# Designing a minibinder against a nucleoside deaminase

The target is a nucleoside deaminase from Verrucomicrobiales, possibly one domain of the protein.

Target sequence: MVVKDGEIVGEGHNRVVATNDPTAHGEVVAIRDACSRLGAFSLAGCEIYTTGEPCPMCLGAIHWARIGRIYYGFGISDAAGIGFDDREFYRQFTLPLEERDVPITESSSGEAKLLLAEYLALPNRVAY

Starting binder: MSVVEKLKRLIVRVARLDMSREDKYDLLRRILDDDDFRDDLRGFSLDDLRRLVREIHREYRDDEDVIRLIAPFLFLVSGLFGNITFVLPRH

Predicted complex (target, then binder):
Amino acid sequence: MVVKDGEIVGEGHNRVVATNDPTAHGEVVAIRDACSRLGAFSLAGCEIYTTGEPCPMCLGAIHWARIGRIYYGFGISDAAGIGFDDREFYRQFTLPLEERDVPITESSSGEAKLLLAEYLALPNRVAY
Amino acid sequence: MSVVEKLKRLIVRVARLDMSREDKYDLLRRILDDDDFRDDLRGFSLDDLRRLVREIHREYRDDEDVIRLIAPFLFLVSGLFGNITFVLPRH
């Protein structure tokens, strides 16, 4: 008997400590697993079910994956110390660049800006 | 009745009550904390959880009140399986 697992196309647990990878949140791991199983880089037409509200990194990953809907467990965001970093990271993204805790500097050259302009002018760039 | 069927019926029954999502979550939490019901959860495996999620997603695809309780349920059982995330095709 061949068992098909086509309704769950990806899953993941937090692997941050196990793999020493600070980006290995359950949502990121599940997205990577789903893309691997499907042989694709888009999860358009998929939904994601997760225990907690996605942090800014995971929300960004969900958007890049083109996932169409997020379901998260509600009501324990006040389980407090864990949610604090997520809230602070969301707050940081609302700040002007110069007010953020992690300094950010533009180090581009005039040549780099010209190369970008040439790239953006390419007719087949938009085809992707 | 299997643990999967028992939990599926519980989730569906709670989802269809005339109360807020917060109240449905609290009710589900209290039922899952009941000692007799917790004994029924002994042996509930990750494969059982996968089956439960697949069956609810397939059978209740048009019932958003039921679908919306999947992720809260994943959180409520996270002591057993950790914080697991699933990706499924949209209905």
């Amino acid at each position: 008997m061949v068992v098909k697992d086509g309704e769950i196309v990806g899953e993941g647990h937090n692997r941050v400590v196990a793999t020493n990878d600070p980006t290995a949140h359950g949502e990121v791991v599940a997205i990577r697993d789903a893309c691997s199983r499907l042989g694709a880089f888009s999860l358009a037409g998929c939904e994601i079910y997760t225990t907690g509200e996605p942090c800014p990194m995971c929300l960004g990953a969900i958007h890049w994956a083109r996932i169409g809907r997020i379901y998260y467990g509600f009501g324990i965001s006040d389980a407090a110390g864990i949610g604090f970093d997520d809230r602070e990271f969301y707050r940081q993204f609302t700040l002007p660049l110069e007010e953020r805790d992690v300094p950010i500097t533009e180090s581009s050259s005039g040549e780099a800006k010209l190369l970008l302009a040439e790239y953006l002018a390419l007719p087949n760039r938009v085809a992707y | 009745m299997s643990v999967v069927e028992k939990l599926k019926r519980l989730i569906v029954r709670v989802a269809r009550l005339d109360m807020s999502r917060e109240d449905k979550y609290d009710l589900l939490r209290r039922i899952l904390d009941d000692d007799d019901f917790r004994d029924d959860l002994r042996g509930f495996s990750l494969d059982d959880l996968r089956r439960l999620v697949r069956e609810i997603h397939r059978e209740y695809r048009d019932d958003e009140d039921v679908i919306r309780l999947i992720a809260p349920f994943l959180f409520l059982v996270s002591g057993l399986f950790g914080n697991i995330t699933f990706v499924l095709p949209r209905h």

All structures and outcomes here are computed predictions, not laboratory measurements.

## Helices and strand around target Y49

The first design carries I67K in binder helix 5, and the result is a predicted gain. I67 lies against target Y49 and Y71. The lysine keeps the Y71 contact and adds a salt bridge to target E47, probably because its long stem can rest on a ring while its charged tip reaches the acid. Binder R90 also pairs with E47, and binder H57 gains a hydrogen bond to Y49. This becomes the working design.

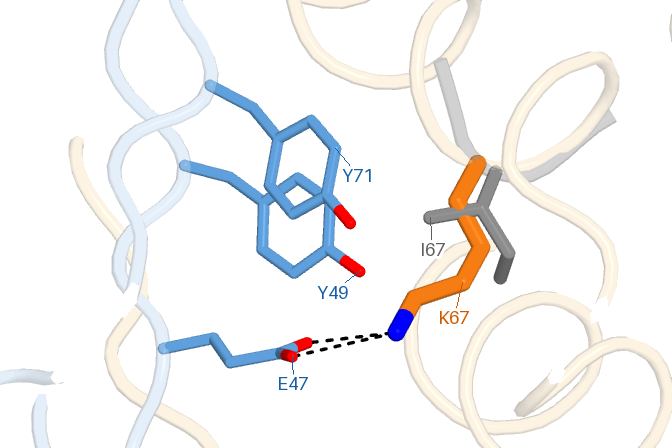
I67K with target E47, Y49 and Y71; close-ups show the old side chain in gray, the new in orange and target residues in blue. Dashes in these pictures mark polar contacts in a single prediction; the text follows the consensus of the predictions, so the two can differ.

Y25A, K67V, P72V and N83G together are predicted to impair binding. A25 in helix 2 loses target F74, V67 gives up the E47 salt bridge, and G83, in a loop, lacks the asparagine's hydrogen bond to target T51. V72 still touches target G73. Any of the lost contacts could contribute, and the working design stands.

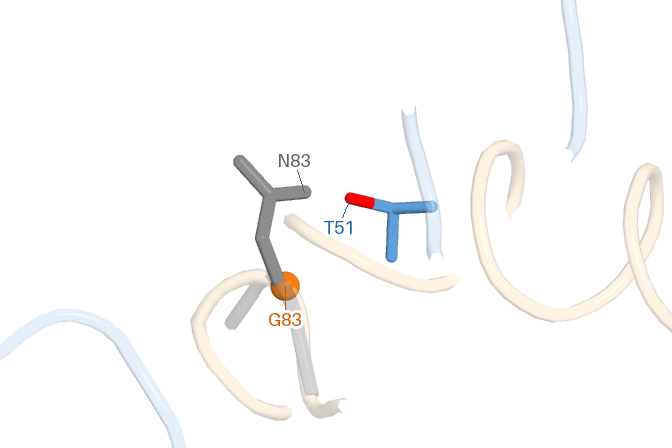
N83G with target T51.

For R54H with F86I, the predicted effect is negative. H54 in helix 4 stays on target E7 and adds a hydrogen bond to the target G6 backbone. On the binder's strand, I86 keeps the backbone bond to target Y49 but loses the phenylalanine's packing against target I8 and E11. The broad ring may cover that surface better, though the pair cannot be separated. Neither is kept.

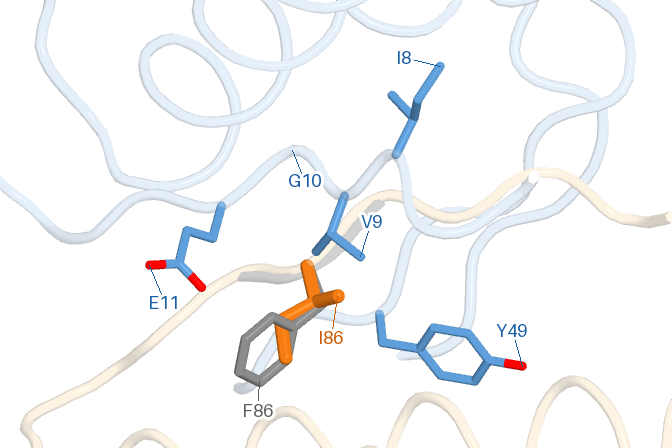
F86I with target I8, V9, G10, E11 and Y49.

Combining F75D and I84E gives a predicted loss. F75 in helix 5 rests on target T51 and F74, whereas the aspartate only hydrogen-bonds to the target G75 backbone. On the strand, I84 merely grazes the target; E84 meets target H13 but sits near the like charge of target E11. Lost packing and repulsion are both plausible costs, and the pair is dropped.

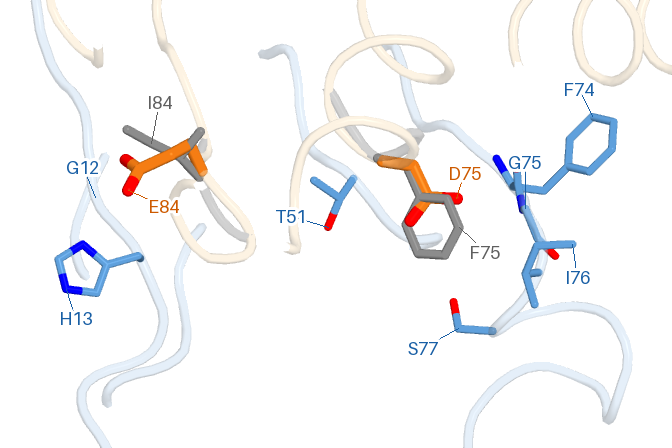
I84E and F75D with target G12, H13, T51 and F74 to S77.

Y25K, R50S, K67V and I70W bring a large predicted loss. The binder can no longer be placed with confidence, so only the old contacts are informative. The original residues touch target F74 (from Y25), I8 and E11 (R50), E47 and Y71 (K67), and Y49 (I70). Removing the salt bridges of R50 and K67 while enlarging I70 may be too much at once. All are discarded.

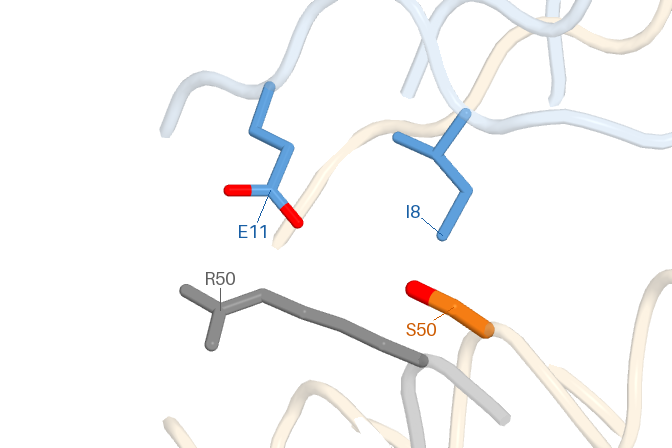
R50S with target I8 and E11.

The set E64T, P72A, F75L and N83V is predicted to impair binding. T64 in helix 5 loses the glutamate's salt bridge to target R69 and hydrogen bond to target Y71. A72 scarcely reaches target G73, L75 misses target F74, and V83 touches target T51 without a hydrogen bond. Every position gives something up, so none can be singled out. The working design is unchanged.

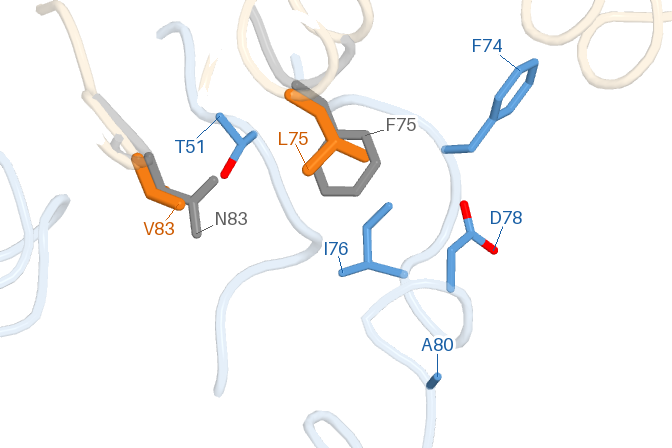
N83V and F75L with target T51, F74, I76, D78 and A80.

## Along the target's N-terminal strand and loop

R58E in helix 4 leaves predicted binding essentially level. The arginine's salt bridge to target E7 disappears, and the glutamate only brushes target D5 and G6. That bridge seems to contribute little, perhaps because water competes for its charges. R58 stays.

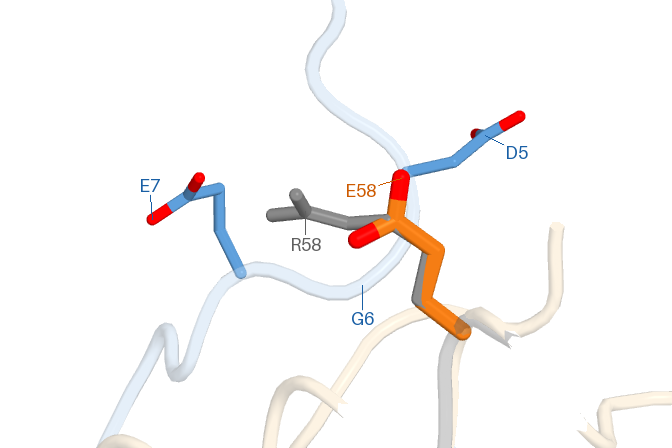
R58E with target D5, G6 and E7.

With L88Q, the predicted effect is strongly negative. L88, on the binder's strand, packs against target E7, I8 and Y49 and makes a backbone hydrogen bond to target E47. The glutamine ends up at target N14 instead, and binder T85 loses its hold on target T50. A nonpolar side chain here appears to keep the strand in position, and the leucine is retained.

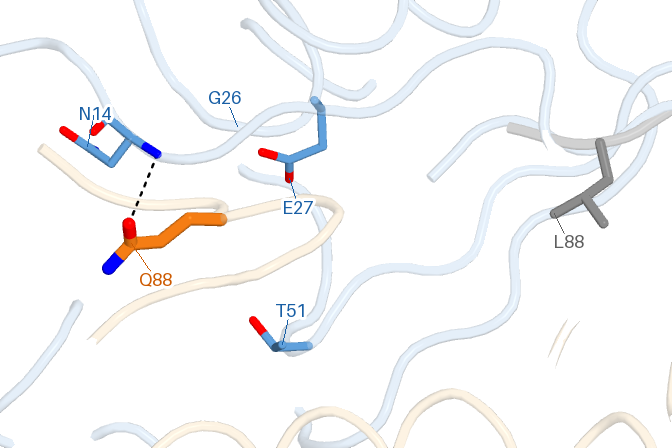
L88Q, with the old binder overlaid on the new pose, and target N14, G26, E27 and T51.

L17S, L28I, I70L and I84R produce a predicted loss. Positions 17 and 28 have no stable target contact before or after, L70 still meets target Y49, and R84 finds no lasting partner. The binder shifts, gaining contacts with target M1 and V3 while its T85 loses the backbone bond to target G12. The contacts do not reveal which substitution moves it, and none is kept.

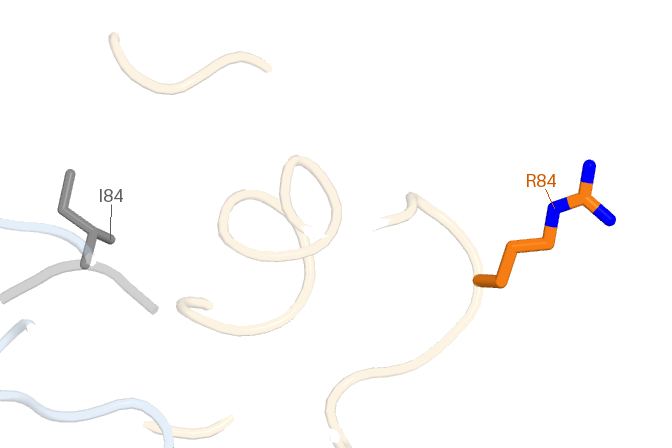
I84R, with the old binder overlaid on the new pose and no target residue near enough to draw.

## Helix 5 and target Y71 to G73

P72I with H91N is predicted to improve binding. Like the proline, I72 lies on target G73, while the terminal N91 only skims target V3 to D6's neighborhood at K4, D5 and G6. Binder R21 gains a hydrogen bond to the G73 backbone and binder K67 now touches target Y49, although binder N83 loses packing on target T51. Valine and alanine at 72 appeared in losing combinations, so simply removing proline is not an established cause. Both substitutions enter the working design.

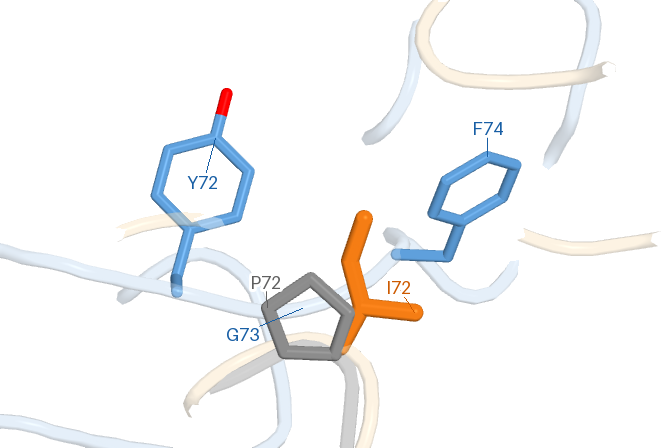
P72I with target Y72, G73 and F74.

A predicted gain follows from F37Y and R68E. Position 37 in helix 3 makes no steady target contact with either ring. R68 hardly reaches target Y71, but E68 packs against it, and binder N83 settles back onto target T51. An acid may also suit the vicinity of target R69, though no salt bridge from E68 appears and Y37 could act indirectly. Both are carried forward.

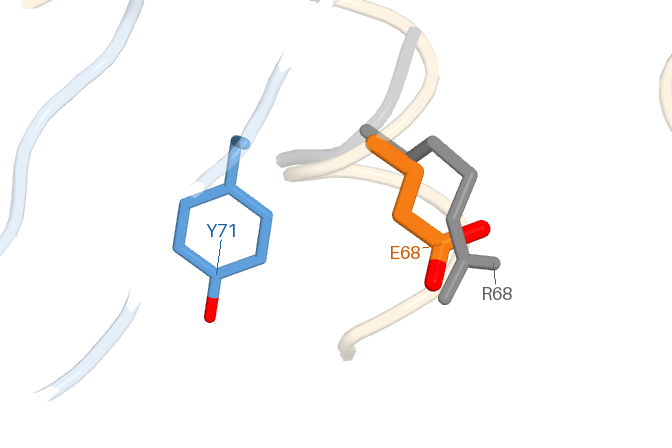
R68E with target Y71.

K67D with I84P is predicted to impair binding severely. No reliable pose emerges. K67 bridges to target E47 and contacts target Y49 and Y71, so an aspartate would offer a short, like-charged side chain instead. Proline lacks a backbone NH and could distort the start of the binder's strand. Either might be responsible, and both are dropped.

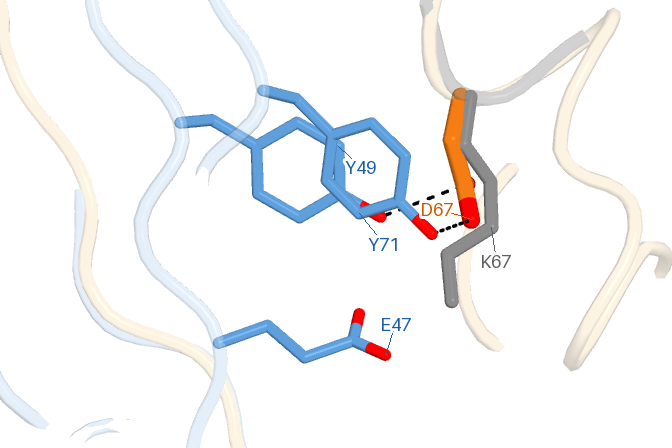
K67D with target E47, Y49 and Y71.

For Y25W, R54M, E64L and A71T, the predicted effect is negative. W25 stays on target F74, M54 lies on target E7 and I8, and T71 adds hydrogen bonds to the backbone of target Y72 and G73. L64 touches target R69 and Y71 but cannot make the glutamate's salt bridge or hydrogen bond. As with E64T, losing those may matter; the added contacts do not yield a net gain. The working design stands.

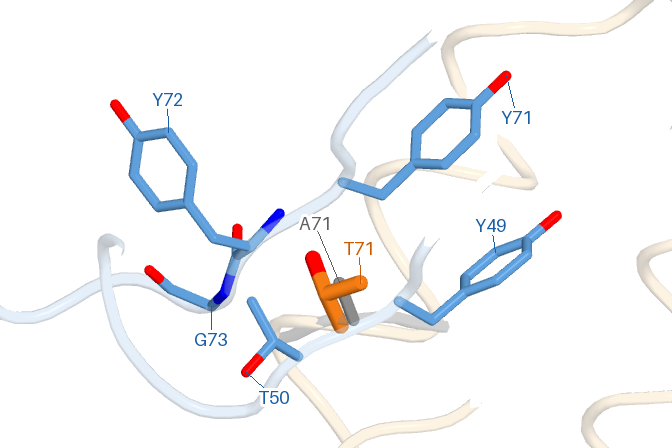
A71T with target Y49, T50, Y71, Y72 and G73.

## The strand pocket and the interface rim

T85Y causes a large predicted loss. The threonine on the binder's strand nestles among target G26, E27, A30, I48 and T50, and hydrogen-bonds to T50. Tyrosine keeps the backbone bond to target G12, but loses A30 and I48 and hydrogen-bonds to target T51 instead. The pocket seems too small for a ring, and T85 stays.

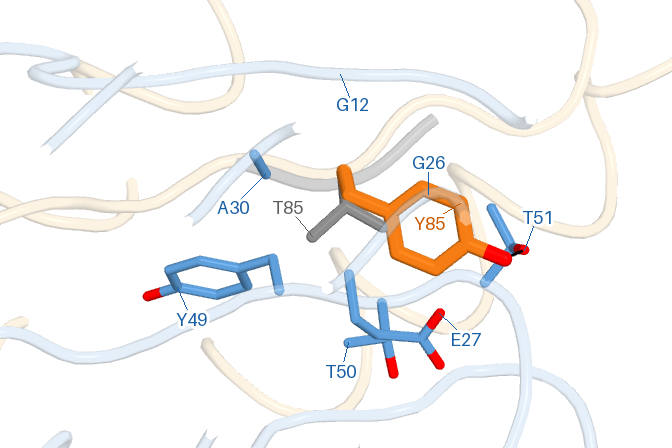
T85Y with target G12, G26, E27, A30, Y49, T50 and T51.

Together, Y25R, G43S, I56A and G79P are predicted to improve binding. R25 trades packing on target F74 for a salt bridge with target D78. Binder R21 gains packing on target Y72, although binder E22 now lies near the like charge of D78. The other substituted positions have no stable target contact. The bridge is a plausible cause, but it is not isolated, and Y25K belonged to a heavily losing set, so positive charge here guarantees nothing. The whole set joins the working design.

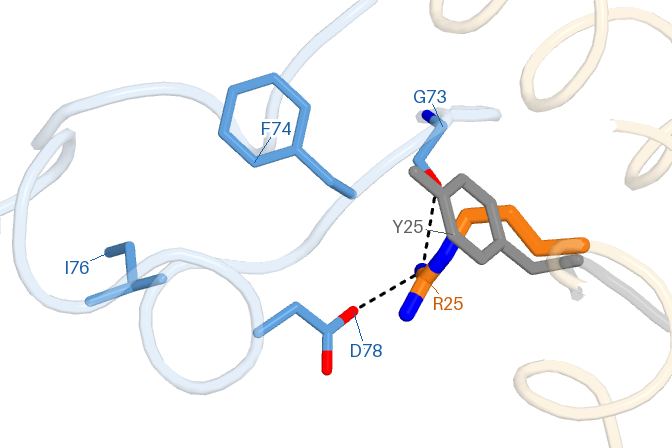
Y25R with target G73, F74, I76 and D78.

R54E with R90L makes no appreciable predicted difference. E54 exchanges contact with target G6 for packing and a hydrogen bond at target I8, while staying on target E7. L90 loses contact with target E47 but keeps the backbone bond to target G45, which needs no particular side chain. Both positions appear tolerant, unless their effects cancel. Neither substitution is adopted.

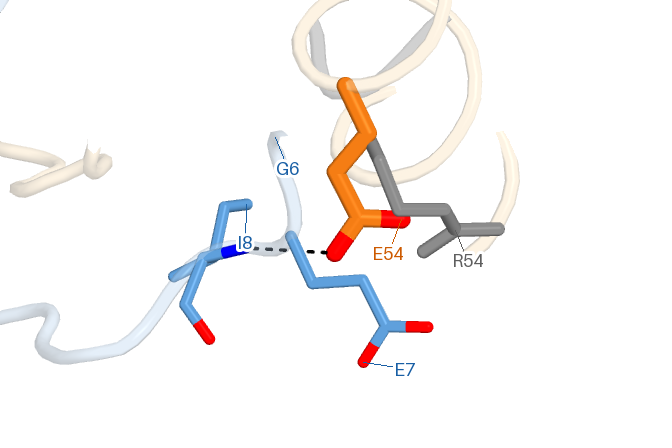
R54E with target G6, E7 and I8.

## The whole interface

The best design carries Y25R, F37Y, G43S, I56A, I67K, R68E, P72I, G79P and H91N. It shows a large predicted gain over the start, with a confidently modelled interface.

Final binder: MSVVEKLKRLIVRVARLDMSREDKRDLLRRILDDDDYRDDLRSFSLDDLRRLVREAHREYRDDEDVKELIAIFLFLVSPLFGNITFVLPRN

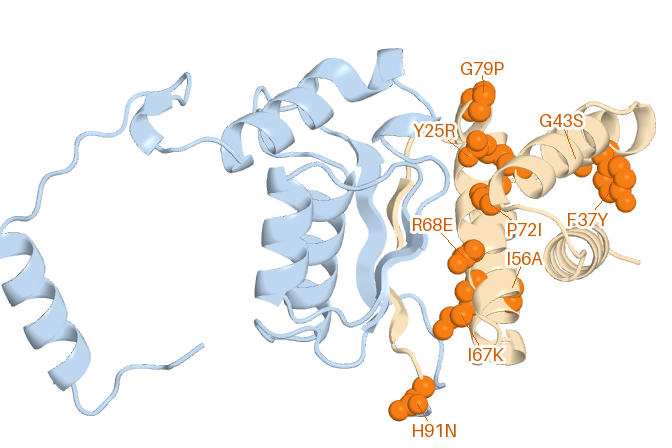
The final complex, with the target pale blue, the binder pale orange and side chains that differ from the start as orange spheres.

The predictions favor a binder strand, residues 85 to 88, that pairs its backbone with target V9, G10 and G12 on one side and E47 and Y49 on the other. Position 85 suits a small hydroxyl-bearing side chain and 88 a nonpolar one, the clearest lessons because each was changed alone. F86 covers target I8 and E11, and V87, never varied, fits against target A30, A34 and I48.

Around the strand, the models favor nonpolar binder residues at 70, 71 and 74 against target Y49 and Y71, and an aromatic at 75 against target F74. They also favor matching charges: binder K67 with target E47, E64 with R69, R50 with E11 and R25 with D78, though this evidence comes mostly from combined substitutions. Binder position 58, and perhaps 54 and 90, allow more freedom.

The predictions argue against a bulky ring at 85 or a polar amide at 88. More tentatively, they disfavor an acid at 67 or 75, a charge or proline at 84, and losing the polar contacts of binder E64 and N83.